# Side-chain replacements in a minibinder for NadR

The target is NadR, a transcription repressor from a Clostridiaceae bacterium. The site spans helices near its N-terminus and, further along the chain, a set of strands with neighboring loops and helices.

Target sequence: MDNGSRRIKIMEILRNRIEPISGSDLARELGVSRQVIVQDIAFLRASGESVLSTGKGYLPGELSQDGFSRVVFVRHRADEIRDELYTIVDFGGRIQDVFVIHPVYGKISAELSVRNRKDADCFLRDIHNKKTKPLLELTGAVHAHTITAESQESLDAIVEALKDRGYLSE

The binder has 83 residues, arranged as a short strand, a loop and two helices.

Starting sequence: SNPRYNLARFPVELLDPEYRPEFEEQMRRLRELEREYEEIIRRGDSEADLRRARELRREIQRHWPGMLYFLAIALAAQERRNQ

Backbone model:
């Protein structure tokens, strides 16, 4: 396996895991020495990939692993995105991603880190040219977020707040 | 499927014509960013390569979530009309 294919494959392996994978297991699976894996991981980290080293091996470096998490499916108009995001963060949540489930193409997702109102405002400014109105008039759509919080009580409160606002898609 | 690479393979033909122009332009730009990022991951070995990779990753992270919101809205609207 050439170097480029190996680095891409390492990223794929790490992203599909819940449990760490050891450097030795990666090396065996990819047919290289452990030192080559160490070099590849170093390059990926330097390129901006989030990779954690643990006592049991490598894992994607999602900072949300320190708390509790929940997937919520939501539906709302485009002009309600700000209120959705504010509701989640005001109740102590952090958004980790956005995804949709397509009946044919499966899960389509992107990383999205929103920890506070400032992050939400930056995201809204970046995704939406406010000088155009057609997007704001689109009807509601079902999408999902992985949300983290410091406790199950916070996650329950977030879900209830979203439900009270009519944003949950059950 | 691998979420990082779904974007390059999304068949724009699934969208009603009214959504396609904006979606195609945003997808074209995102595909270009992702293609350059993957080439650097594949072949890069310099500090300039690493700086460029970090810039590209930041720009992808700013673009991609908004595209998913647009996609979700478009697909939901199409499903409602087809029922």
């Amino acid at each position: 396996m050439d170097n480029g294919s190996r680095r891409i494959k390492i990223m794929e392996i790490l992203r599909n895991r819940i449990e760490p994978i050891s450097g030795s297991d990666l090396a065996r699976e990819l047919g290289v020495s452990r030192q080559v894996i160490v070099q590849d991981i170093a390059f990926l980290r330097a390129s901006g990939e989030s990779v954690l080293s643990t006592g049991k091996g490598y894992l994607p470096g999602e900072l949300s692993q320190d708390g509790f998490s929940r997937v919520v499916f939501v539906r709302h108009r485009a002009d309600e995105i700000r209120d959705e995001l504010y509701t989640i963060v005001d109740f102590g949540g952090r958004i980790q991603d956005v995804f949709v489930i397509h009946p044919v193409y499966g899960k389509i997702s992107a990383e999205l880190s929103v920890r506070n109102r400032k992050d939400a405002d930056c995201f809204l400014r970046d995704i939406h040219n406010k000088k155009t109105k057609p997007l704001l008039e689109l009807t509601g759509a079902v999408h999902a977020h992985t949300i983290t919080a410091e406790s199950q009580e916070s996650l329950d409160a977030i879900v209830e707040a979203l439900k009270d606002r009519g944003y949950l898609s059950e | 499927s691998n979420p990082r690479y779904n974007l390059a393979r999304f068949p724009v033909e699934l969208l009603d014509p009214e959504y396609r122009p904006e979606f195609e332009e945003q997808m074209r730009r995102l595909r270009e960013l992702e293609r350059e990022y993957e080439e650097i991951i594949r072949r890069g070995d310099s500090e300039a390569d690493l700086r460029r990779a970090r810039e590209l990753r930041r720009e992808i992270q700013r673009h991609w979530p908004g595209m998913l919101y647009f996609l979700a809205i478009a697909l939901a609207a199409q499903e409602r009309r087809n029922q």

Every structure here is predicted, and every binding outcome is computed from those structures rather than measured. Each candidate is compared with the parent sequence, meaning the best design so far.

## L7V and I73E

Carrying L7V and I73E, the binder is predicted to be stronger than the starting sequence. In the loop, V7 rests against target I108, whereas leucine has no steady partner. In helix 2, I73 touches target A78, L135 and L138; glutamate instead meets L136 and G140 and hydrogen-bonds to the A141 backbone. A carboxylate suits exposed backbone amides, but either replacement could be responsible. Both are kept.

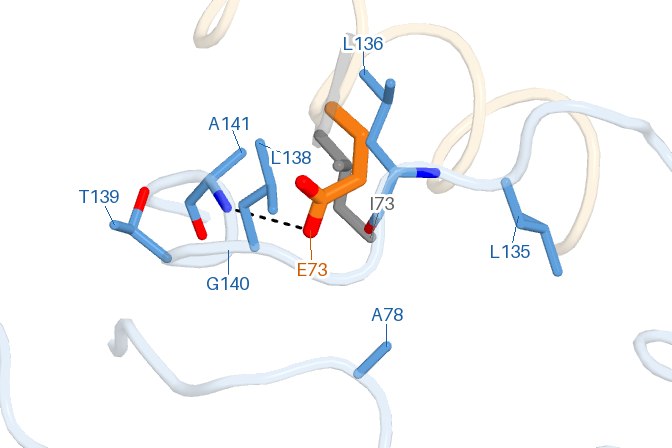
I73E beside target L135, L138, G140 and A141, with the old side chain gray, the new one orange and target residues blue. Only one of the repeated predictions is pictured each time, with dashes for its possible hydrogen bonds; some don't hold up in repeat predictions, and the text doesn't count them.

## V7I

Per the model, V7I probably does not alter affinity. Both branched side chains lie against target I108, so the extra carbon seems to add little. The parent sequence keeps valine.

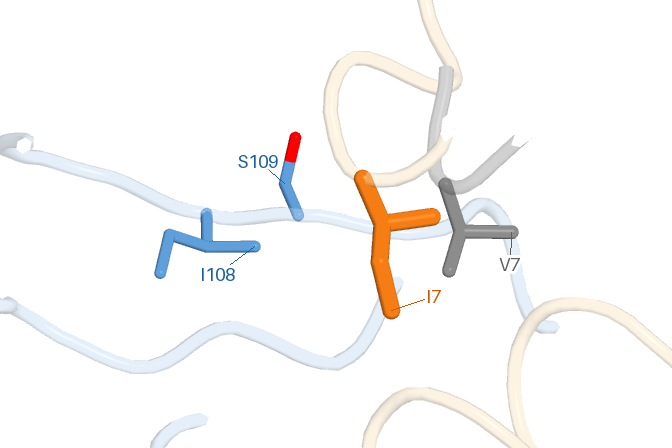
V7I beside target I108 and S109.

## R4L, F10Y and E73Y

The R4L/F10Y/E73Y variant is expected to bind about equally. On the strand, leucine gives up arginine's salt bridge to target E49 and backbone pairing with E111. Loop residue 10 trades target Y105 for H102, while Y73 hydrogen-bonds to the target backbone from H76 to A78. Gains and losses may cancel, and none is kept.

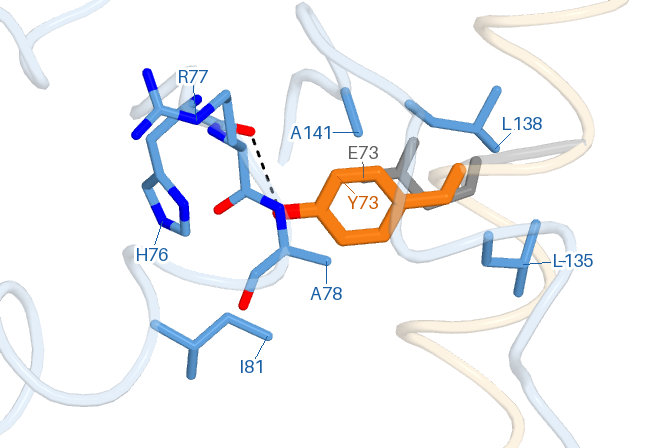
E73Y with target H76, R77, A78, L138 and A141.

## E22D

With E22D, the binder is modelled as no different from the parent sequence. This helix 1 acid touches target T132 at either length, which may explain the indifference. E22 stays.

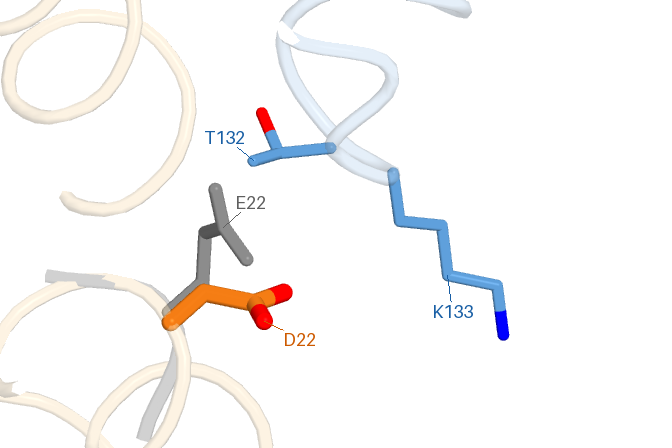
E22D near target T132 and K133.

## L50I

L50I leaves predicted affinity about the same. In helix 2, isoleucine still meets target F43 and A46 but loses S47, suggesting that either hydrophobic shape serves this patch. L50 stays.

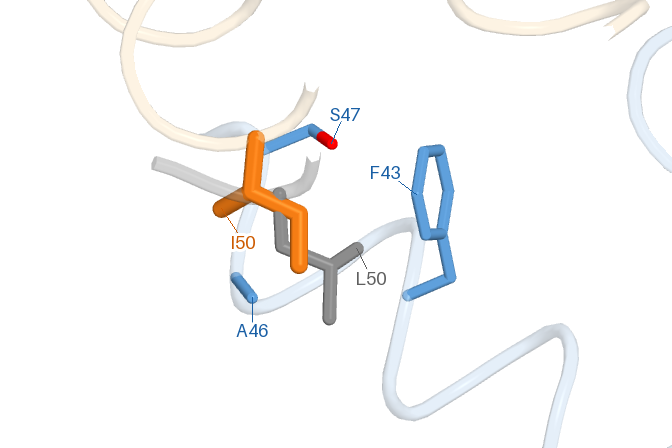
L50I with target F43, A46 and S47.

## R4N and I41M

The R4N/I41M variant is predicted to bind worse. N4 shifts to target N16 and K107, losing the E49 salt bridge and E111 pairing. In helix 1, M41 exchanges target I8 and L44 for F43. Either the lost charge or the more flexible methionine could be costly, and both are dropped.

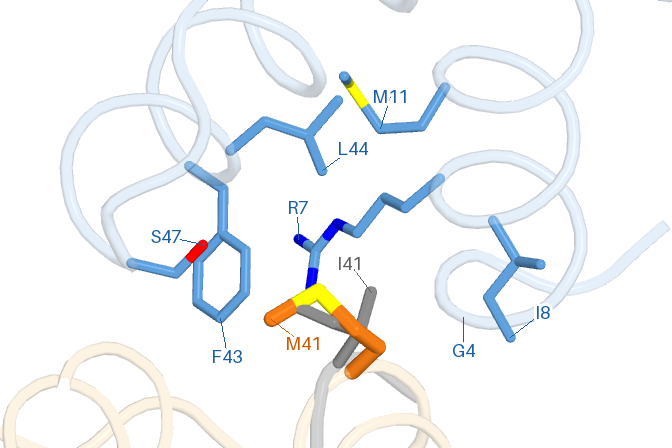
I41M among target R7, I8, F43 and L44.

## R4H, Y5R and P65A

Carrying R4H, Y5R and P65A, the binder is computed to be stronger. H4 pairs with the backbone of target A110 and E111, giving up the E49 salt bridge but removing a positive charge near target R15. Strand position 5 only grazes the target either way. A65 keeps proline's contacts with target L112 and F123, and alanine generally suits a helix better. Less repulsion and a more regular helix 2 are both plausible reasons. All three carry forward.

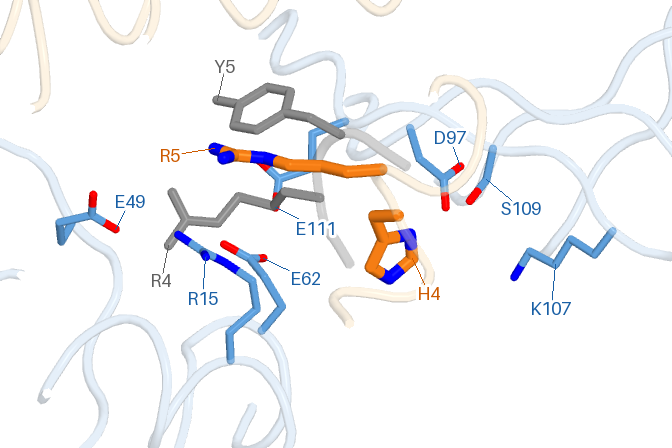
R4H and Y5R near target R15, E49, S109 and E111.

## D45G and A77E

Per the model, D45G with A77E probably boosts affinity. Position 45, between the helices, only brushes target F43 before and after, and position 77 in helix 2 has no stable partner. Their own contacts don't explain the gain, although elsewhere binder Y37 picks up target M11 and binder F70 picks up target L135. Both are kept.

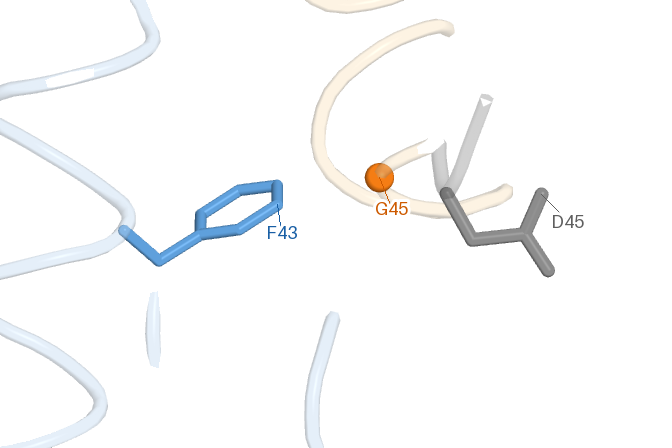
D45G near target F43.

## I41M and R54A

The I41M/R54A variant is expected to bind worse. M41 leaves target I8 and reaches R7 and L44. In helix 2, A54 retains target S47 but loses arginine's packing and hydrogen bond with A46. Methionine has now appeared in two weaker predictions, though never alone, so the blame is unresolved. Neither is kept.

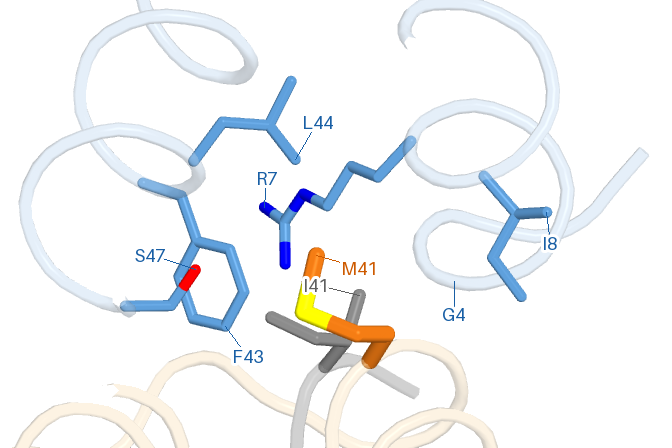
I41M with target G4, R7, I8, F43 and L44.

## Y37F, Y69T and F70L

With Y37F, Y69T and F70L, the binder is predicted to be far weaker. The model cannot place it reliably, so only the old contacts offer clues. In helix 1, Y37 hydrogen-bonds to target S47 and E49, and phenylalanine lacks the hydroxyl to do so. In helix 2, Y69 sits among target I81, V98, F123 and H143, while F70 covers target L135. Smaller residues may leave that region underfilled. All three are discarded.

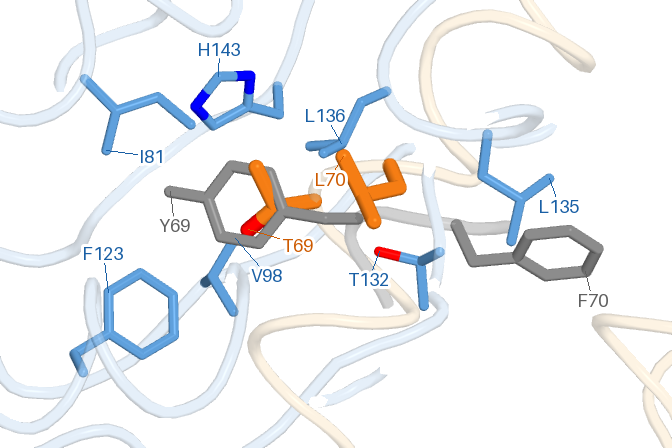
Y69T and F70L with target I81, V98, F123, L135 and H143.

## P3H, R5W and Q26M

P3H, R5W and Q26M together raise computed affinity. Just ahead of the strand, H3 makes a backbone hydrogen bond with target K107, where proline has no lasting contact. W5 keeps arginine's bonds to target Y105 and S109, adds pairing with K107 and leans on I108. Position 26 in helix 1 stays peripheral. Better strand pairing is a likely explanation, though no replacement is isolated. All three join the parent sequence.

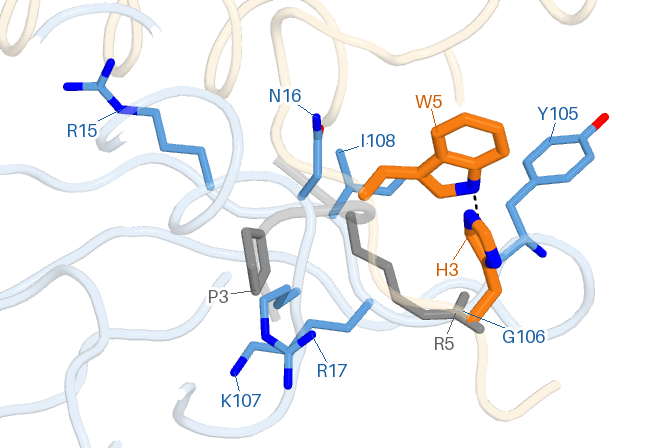
R5W and P3H near target Y105, K107 and I108.

## W64F and L68F

The W64F/L68F variant binds worse in the model. Both sit in helix 2. F64 loses tryptophan's packing against target R15 and E111, retaining only glancing contact. F68 gains target V100 but loses I108 and S109, so a rigid ring may fit these strands less well than leucine. Neither is kept.

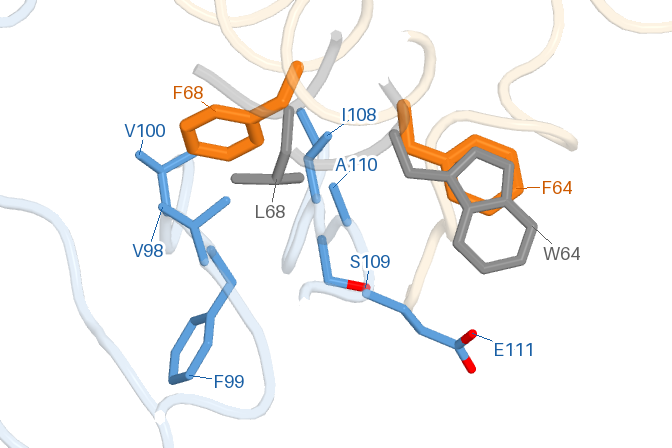
L68F and W64F with target V98, V100, I108, A110 and E111.

## E18D and E79V

Carrying E18D and E79V, the binder is expected to match the parent sequence. Position 18 in helix 1 has no regular partner either way. In helix 2, valine forfeits a hydrogen bond to target H102, which suggests that bond is dispensable. The parent sequence stands.

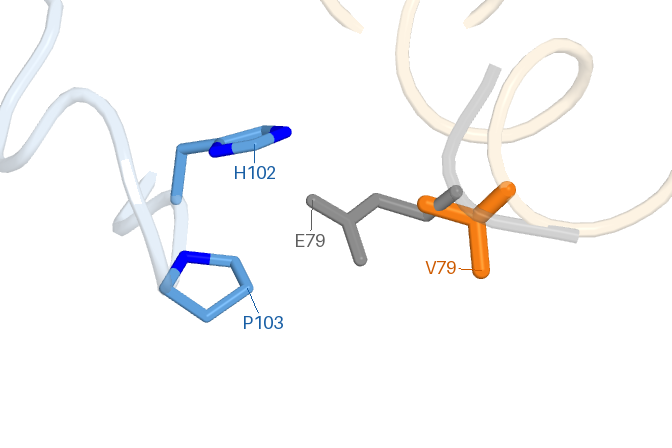
E79V near target H102 and P103.

## N6T, V7W and R9Y

Per the model, N6T, V7W and R9Y sharply lower affinity. Strand position 6 remains marginal, but W7 loses valine's contact with target I108 and pairing with S109, and loop residue 9 loses its hydrogen bond to target N16. Binder H3, H4 and W5 shed contacts too. Since isoleucine is tolerated at position 7, tryptophan may simply be too bulky, though the other replacements could contribute. All are dropped.

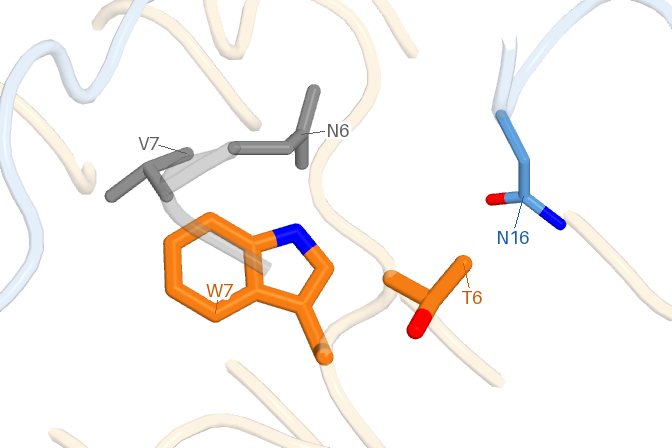
V7W and N6T near target N16, with the old binder overlaid on the new pose.

## W64K

The W64K variant is predicted to bind better. Lysine gives up packing against target R15 and E111 and only skims A110, so its direct contacts don't explain the result. A flexible, charged side chain may suit this spot near the target's acidic E111, though no salt bridge appears. Elsewhere, binder R57 is no longer close to the like-charged target R15. The result also hints that L68F is the problem in the earlier pair. W64K is kept.

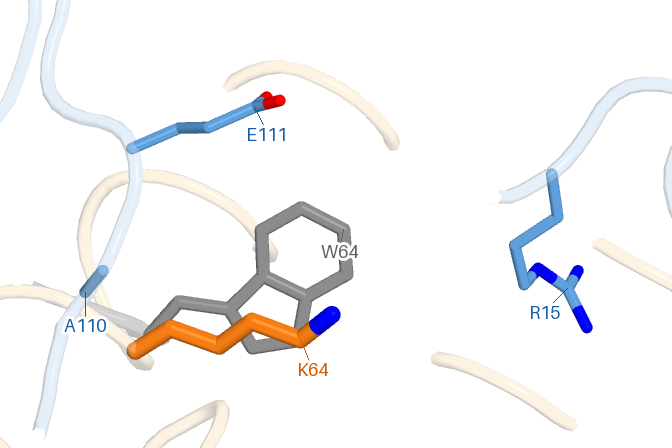
W64K with target R15, A110 and E111.

## The resulting design

The best design carries P3H, R4H, Y5W, L7V, Q26M, D45G, W64K, P65A, I73E and A77E. It is predicted to bind far better than the start, with a confidently modelled interface.

Final sequence: SNHHWNVARFPVELLDPEYRPEFEEMMRRLRELEREYEEIIRRGGSEADLRRARELRREIQRHKAGMLYFLAEALAEQERRNQ

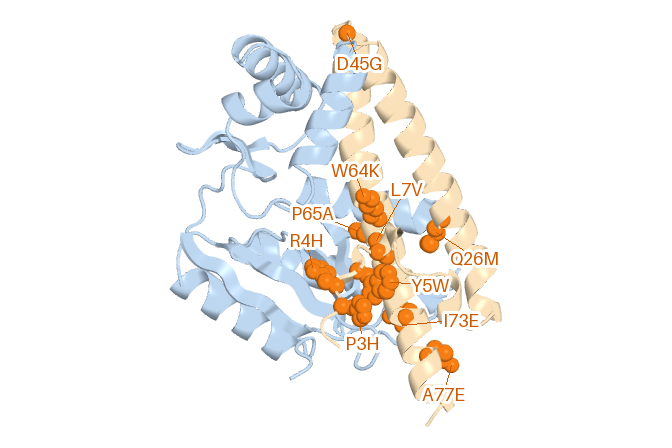
The final complex, with the target pale blue, the binder pale orange and side chains that differ from the start as orange spheres.

## What NadR wants from a binder

The predictions favor an N-terminal segment whose backbone pairs with target K107 and S109, here through H3, W5 and V7. An aromatic at 5 and a modest branched residue at 7 cover target I108.

Along helix 2, they favor a hydrophobic face: small A65 against target L112 and F123, aliphatic L68 across the strands, and aromatic Y69 and F70 around target L135. Polar groups flank it, with E73 bonding to the target's G140–A141 backbone and R62 to target D126. Lysine is preferred to tryptophan at 64, the only gain traced to a single replacement.

On the target's N-terminal helices, the favored design places branched I41 and L50 against target F43, while Y37, R54 and R57 supply polar bonds to target A46, S47 and E49.

The predictions argue against combinations that crowd position 7, shrink 69 and 70 while removing the Y37 hydroxyl, put phenylalanine at 64 and 68, or include methionine at 41. Each warning comes from grouped replacements, so the individual culprits remain uncertain.